# Fitting a nanobody to stringent starvation protein B

How does a binder grip a surface made largely of polar side chains? This site on stringent starvation protein B from Nautiliaceae spans helices, loops and strands, with few hydrophobic footholds. A partner must cover them while satisfying the polar groups it buries. Every structure and binding outcome here comes from prediction, and none from experiment.

Target: MIFEDLEFRNLKEKHAKEILSFLLQKQEEFDILCAYRDIDFNPSLPKHISSQFKDVIIFSLANYTLSTAHFEGEKLVFEAGFGEENFGSVVSVPIETILQISQNDTPLFINVSASIPKPKEEKPKNPFALNPRNKKLLD

Starting nanobody: DVQLQESGGGLVQAGGSLRLSCAASGSIDSLGVLGWWRQAPGKEREFVARIDSERNTSLADSVKGRFTISIDSAENTLALQMNRLKPEDTAVYYCFAVRVRLYWGQGTQVTVSS

Predicted starting complex, target first:
């Protein structure tokens, strides 16, 4: 399947970053639908908020949040508010987890490969750490 | 934590220029994005300009062609050059920065008289 091929996945990730760069340069509002994996929150979200997320999460980048959005490596980083209390957190989203970029419910970009975790290099990292044969793989 | 302090505000006549500066307590080059928001009395905060770590800049339509945002790594400051000022630019101007946390300055008043 072509969307499992690593070169194709890297191509889609590159295109996603280019579209995001365009939107950020123009400060155009957009939404992203992300597979809920490897997304970091700082500070961490309270459990009553984080327990609501399962397979996917939607982030809306508008106004203030949009102005904070930028890239750090292959991650999109921005500050957003969550829950009724508007709990503020800086969010770090791996671009490869972005399933869809949309504006006003109009899809601008779709990457179905994002629903499948990327293959990782399989090599021993540190023999003193947890044994890799105990199925502790890099994400 | 990074502390931010704005300076350079003041009173200026319409058509005039001001240069705002934002000093950072830590290395400004380590921040992912920096920028300016402003708030006029009785209005919501309004985006003005931003600059990222690769020096790509974005400005609000209302200030394009009049304002320029820049980073001075040697002085460790963020700057906003404001030219052809209008009374509508009257506001408190806040600098901000984002990397691990969002940081705000205290604000600097800009008043543009007609």
């Amino acid at each position: 399947m072509i969307f499992e091929d690593l070169e194709f996945r890297n191509l889609k990730e590159k295109h996603a970053k280019e579209i995001l760069s365009f939107l950020l340069q123009k400060q155009e509002e957009f939404d992203i639908l992300c597979a809920y994996r490897d997304i970091d929150f700082n500070p961490s979200l309270p459990k009553h908020i984080s327990s609501q997320f399962k397979d996917v999460i939607i982030f809306s980048l508008a106004n203030y949040t949009l102005s904070t959005a930028h890239f750090e490596g292959e991650k999109l980083v921005f500050e957003a508010g969550f829950g009724e209390e508007n709990f503020g957190s800086v969010v770090s989203v791996p671009i490869e987890t972005i399933l869809q970029i949309s504006q006003n419910d109009t899809p601008l970009f779709i990457n179905v490969s994002a629903s499948i975790p990327k293959p990782k290099e399989e090599k021993p990292k540190n023999p003193f750490a947890l044994n890799p044969r105990n199925k502790k793989l890099l994400d | 934590d990074v502390q931010l302090q704005e300076s350079g505000g003041g009173l200026v006549q319409a058509g005039g220029s001001l240069r705002l500066s934002c000093a950072a307590s830590g290395s400004i080059d380590s921040l992912g994005v920096l920028g300016w928001w402003r708030q006029a009395p009785g209005k919501e905060r309004e985006f003005v300009a931003r600059i990222d770590s690769e020096r790509n800049t974005s400005l609000a339509d209302s200030v394009k062609g009049r304002f320029t945002i820049s980073i001075d790594s040697a002085e460790n400051t963020l700057a906003l050059q404001m030219n052809r000022l209008k009374p509508e630019d009257t506001a408190v101007y806040y600098c901000f920065a984002v990397r691990v946390r969002l940081y705000w300055g205290q604000g600097t008043q800009v008043t543009v008289s007609s």

Residues are numbered sequentially along each chain, without an antibody numbering scheme. At the start, the binder's Trp37, Phe47, Phe96 and Trp104 gather around the target's Tyr64–Ser67 helix, and its Arg50 hydrogen-bonds to the backbone of target Leu66, Ser67 and Ala69. Substitutions are always in the binder, and each trial builds on the best design so far.

## CDR2 and the central patch

Trial 1. Would Gly32Thr/Ser58Gln change predicted binding relative to the starting design?

Result: Yes, it is predicted to be far weaker. Gly32 originally grazes target His70, and Ser58 hydrogen-bonds to the backbone of target Leu24 and Gln25. Both replacements add bulk, but the variant has no reliable pose to show which is responsible.

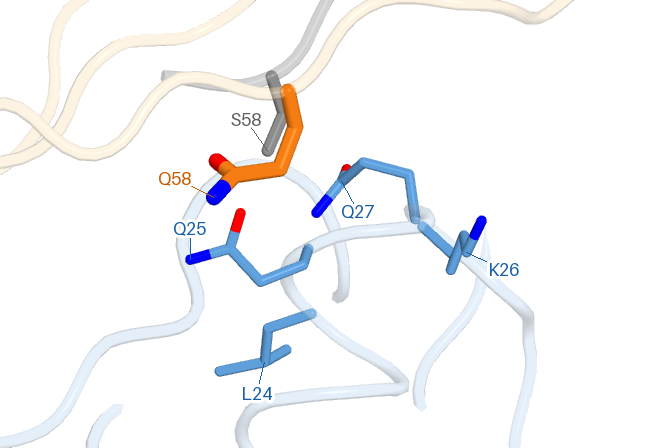
Ser58Gln beside target Leu24 to Gln27, with the old side chain gray, the new one orange and target residues blue. Throughout, dashed lines are the polar contacts of just the one model drawn; only those that persist from model to model count as bonds in the text.

Trial 2. Would Ser58Phe outcompete the starting design?

Result: Plausibly not; the predictions are evenly matched. The ring lies against target Lys26 and Gln27, while the hydrogen bonds from Ser58 and binder Thr57 disappear. New packing may roughly repay the lost polar contacts. Ser58 stays.

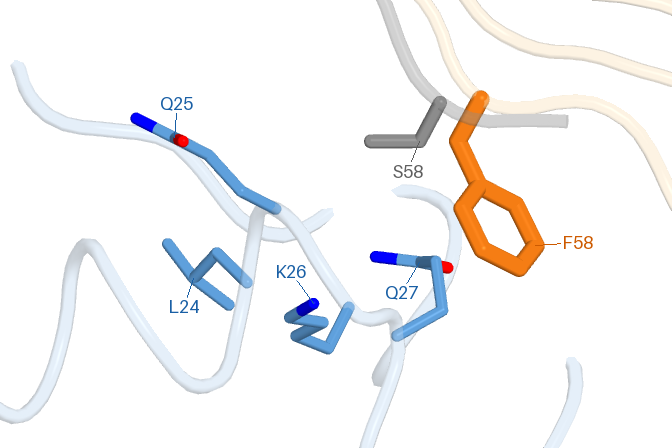
Ser58Phe near target Leu24 to Gln27.

Trial 3. Is predicted binding preserved, improved or reduced after Val33Ser/Val98Leu?

Result: Reduced. Both valines rest against target Thr68 and His70, and the variant finds no convincing pose. Serine offers less nonpolar surface and leucine needs more room, so either could spoil the fit.

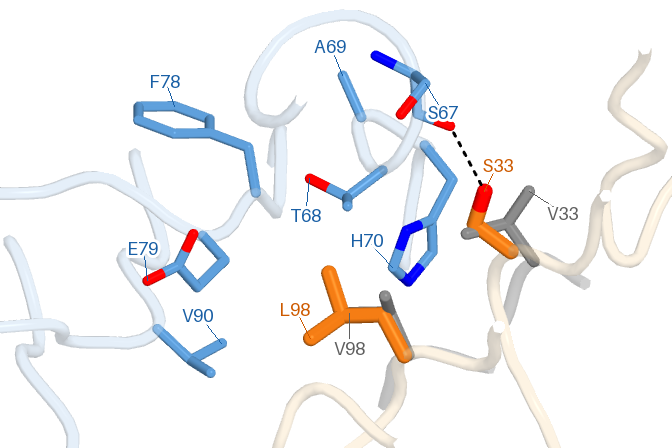
Val33Ser/Val98Leu near target Thr68, His70 and Val90.

Trial 4. Is Asn56Ile a predicted improvement over the starting design?

Result: Yes, and it becomes the best design so far. Asn56 only brushes target Gln25, whereas isoleucine settles against it. Glutamine has a polar tip but a hydrocarbon stem, which a nonpolar neighbor can plausibly cover.

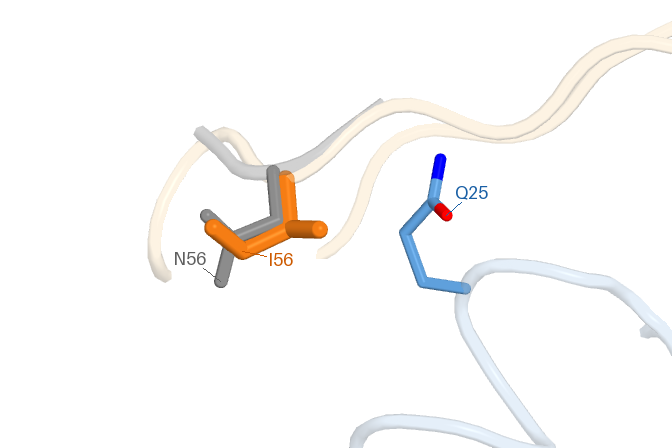
Asn56Ile beside target Gln25.

## CDR3 and position 58

Trial 5. Would Arg99Lys/Leu102Gly bind any differently from the Ile56 design?

Result: Yes, more strongly in the prediction, and both substitutions are kept. Arg99 skims target Glu72, Val77 and Val90, while lysine makes no lasting contact. Gly102 replaces leucine's packing against target Glu79 with a backbone hydrogen bond. Binder Phe96 gains contact with target Tyr64, though binder Trp37 and Arg45 lose hydrogen bonds. Neither substitution can be credited alone.

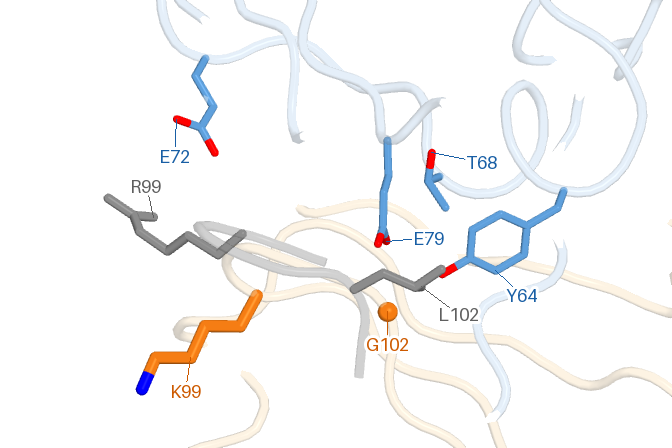
Arg99Lys/Leu102Gly near target Tyr64, Glu72 and Glu79.

Trial 6. Would Ser58Phe outcompete this updated design?

Result: No, it is predicted to lose. The ring again meets target Lys26 and Gln27 at the cost of the Ser58 and Thr57 hydrogen bonds. The contacts do not explain why this trade was neutral in trial 2.

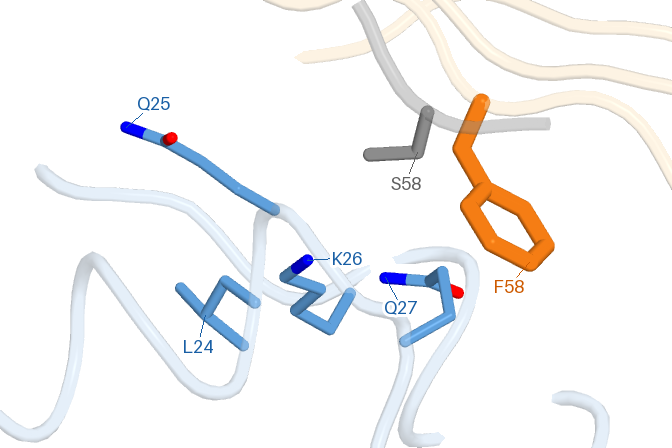
Ser58Phe beside target Leu24 to Gln27.

Trial 7. Does Ser58Tyr preserve, improve or reduce predicted binding?

Result: It reduces it. Tyrosine covers the same target residues as phenylalanine and forfeits the same hydrogen bonds, with no partner evident for its hydroxyl. Ser58 again stays.

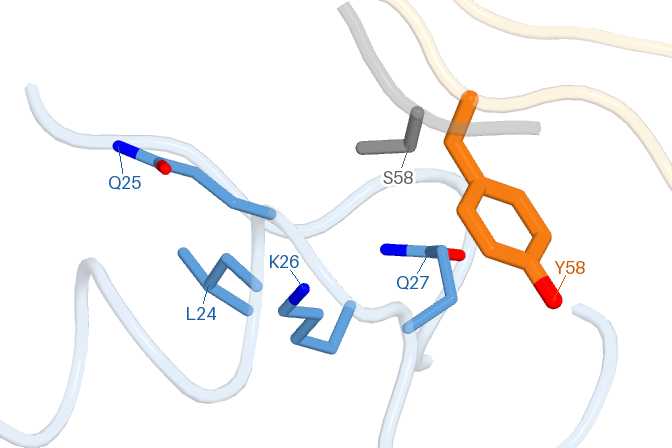
Ser58Tyr beside target Leu24 to Gln27.

Trial 8. Is Ser58Phe/Val100Gly an improvement over the best design so far?

Result: Yes, a predicted improvement, and both are carried forward. Phe58 again lies against target Lys26 and Gln27. Val100 leans on target Val90, whereas glycine only grazes His70, Glu72 and Val90. Since Ser58Phe alone lost on this background, Val100Gly appears to make the difference, perhaps by letting CDR3 settle more comfortably.

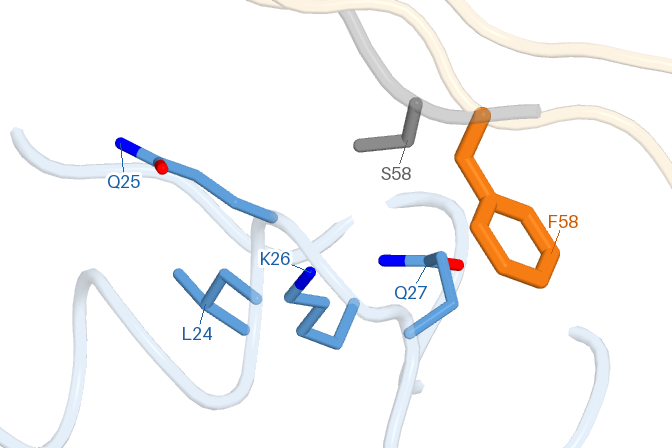
Ser58Phe, one of this trial's two substitutions, near target Lys26 and Gln27.

## Around the Tyr64–Thr68 helix

Trial 9. Would Val98Tyr/Gly102Tyr alter predicted binding relative to the best design so far?

Result: Yes, it becomes far weaker. Val98 sits against target Thr68, and the Gly102 backbone bonds to target Glu79. Large rings may crowd these spots, but without a dependable pose that remains an inference.

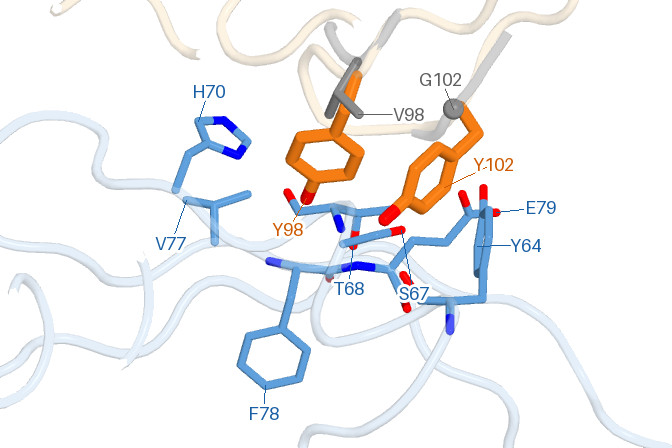
Val98Tyr/Gly102Tyr laid onto the earlier design's pose, near target Thr68, His70 and Glu79.

Trial 10. Would Phe58Lys/Phe96Tyr outcompete the best design so far?

Result: No, the prediction has it losing. Lys58 keeps contact with target Lys26 and Gln27. Tyr96 gives up phenylalanine's contact with target Tyr64 and hydrogen-bonds to Ser67, while Gly102 loses its bond to Glu79. Like charges at binder 58 and target Lys26, or the cost of burying a hydroxyl, could outweigh the new bonds.

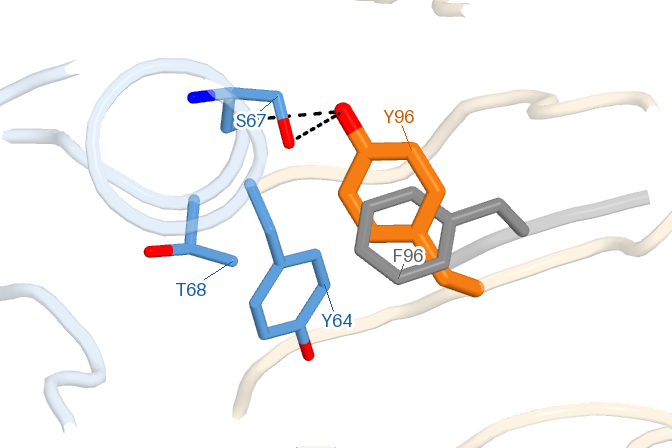
Phe96Tyr beside target Tyr64, Ser67 and Thr68.

Trial 11. Is predicted binding preserved, improved or reduced after Val33His/Val98Ser?

Result: Greatly reduced. Val33 contacts target His70 and Val98 contacts Thr68, and replacing them leaves no credible pose. Together with trial 3, this suggests a need for compact nonpolar side chains here, though neither position is tested alone.

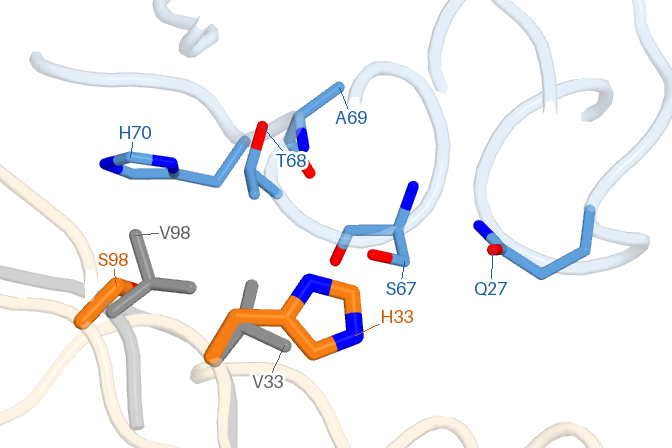
Val33His/Val98Ser laid onto the earlier design's pose, near target Thr68 and His70.

## The flanks and the center

Trial 12. Is Ile56Ala/Gly100Glu an improvement over the best design so far?

Result: No, it is predicted to be a large step backward. Alanine scarcely reaches target Gln25, undoing the packing gained in trial 4. Glu100 makes a backbone hydrogen bond to target Asn42, but puts negative charge where glycine lay near target Glu72. Both changes may contribute.

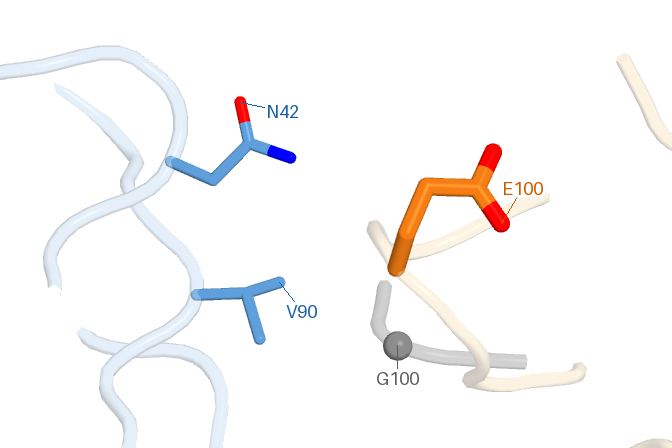
Gly100Glu near target Asn42 and Val90.

Trial 13. Would Val33Tyr/Arg50Phe bind any differently from the best design so far?

Result: Yes, far more weakly by prediction, with no trustworthy pose. Arg50 lies against target Gln27 and hydrogen-bonds to the backbone of Ser67 and Ala69, bonds that a phenyl ring cannot make. Tyrosine may also overfill Val33's place beside target His70.

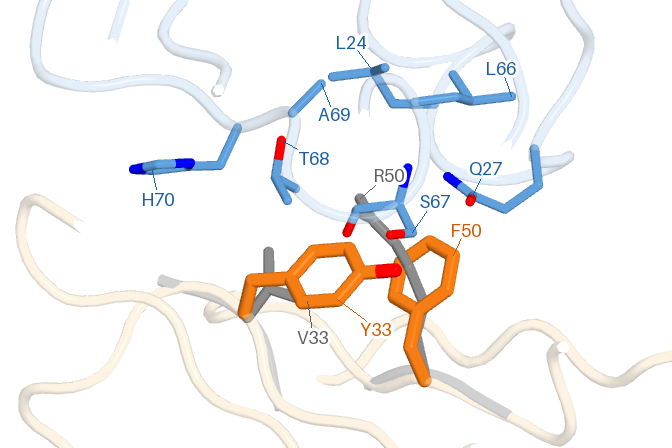
Val33Tyr/Arg50Phe laid onto the earlier design's pose, near target Gln27, Ser67, Ala69 and His70.

Trial 14. Would Lys99Gly outcompete the best design so far?

Result: Yes, it is predicted to, and it is kept. Lysine has no stable partner, and glycine just brushes target Glu72 and Val90. Elsewhere, binder Val33 regains target Thr68 and Trp37 regains its packing and hydrogen bond with Ser67, although Gly102 lets go of Glu79. Removing an idle side chain may help the center of the interface seat itself.

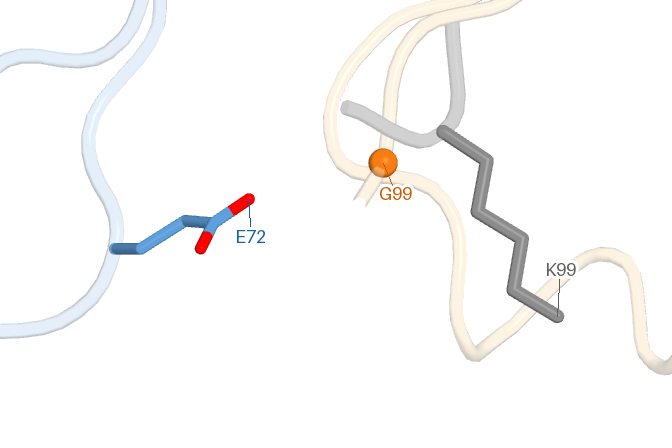
Lys99Gly near target Glu72.

Trial 15. Does Phe58Trp/Gly99Lys preserve, improve or reduce predicted binding?

Result: It preserves it, so the best design so far stands. Tryptophan keeps the contacts with target Lys26 and Gln27 and adds a hydrogen bond to the Lys26 backbone. Lys99 again lacks a partner, and the Trp37 bond to target Ser67 is lost. Given trial 14, tryptophan may be offsetting the cost of lysine.

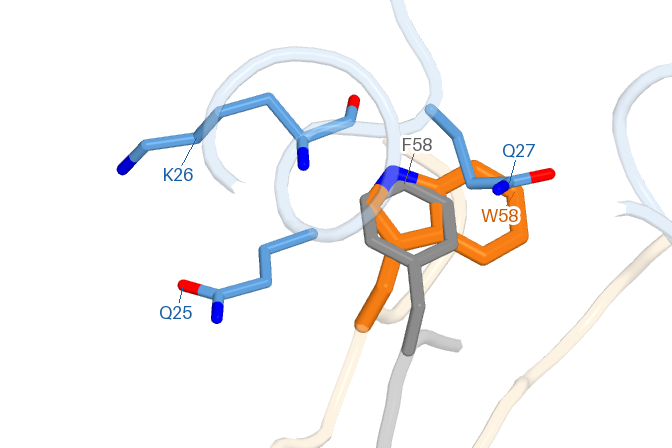
Phe58Trp beside target Gln25, Lys26 and Gln27.

## The assembled interface

The best design overall comes from trial 14 and carries Asn56Ile/Ser58Phe/Arg99Gly/Val100Gly/Leu102Gly. It has a confidently modelled interface and is predicted to bind far better than the starting design.

Final nanobody: DVQLQESGGGLVQAGGSLRLSCAASGSIDSLGVLGWWRQAPGKEREFVARIDSERITFLADSVKGRFTISIDSAENTLALQMNRLKPEDTAVYYCFAVGGRGYWGQGTQVTVSS

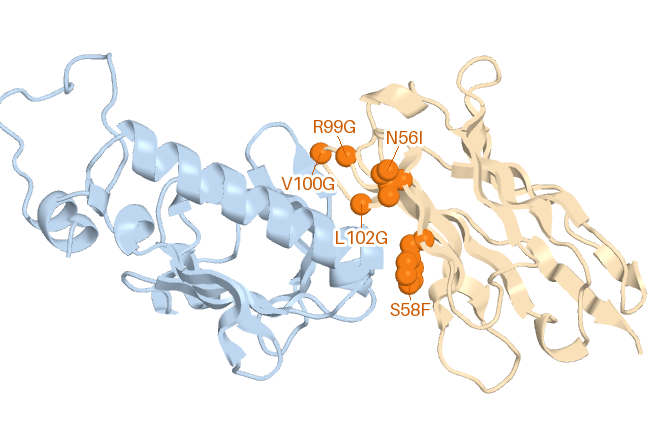
The final complex, with the target pale blue, the binder pale orange and side chains that differ from the start as orange spheres.

The predictions favor a binder that holds the target's Tyr64–Thr68 helix with aromatics at positions 37, 47, 96 and 104, and keeps Arg50 to bond with the backbone of target Leu66, Ser67 and Ala69. Compact valines at binder positions 33 and 98 suit target Thr68 and His70, although the evidence for these and for Arg50 comes from paired substitutions.

On one flank, the predictions favor isoleucine at binder 56 against target Gln25. A ring at 58 fits against target Lys26 and Gln27, but phenylalanine there is part of a gain only alongside Gly100. On the other flank, they favor glycines at binder 99 and 100, with Gly102 accepted as part of a pair. Avoid bulky or polar replacements for the central valines, loss of Arg50's hydrogen bonds, and charged side chains without a partner.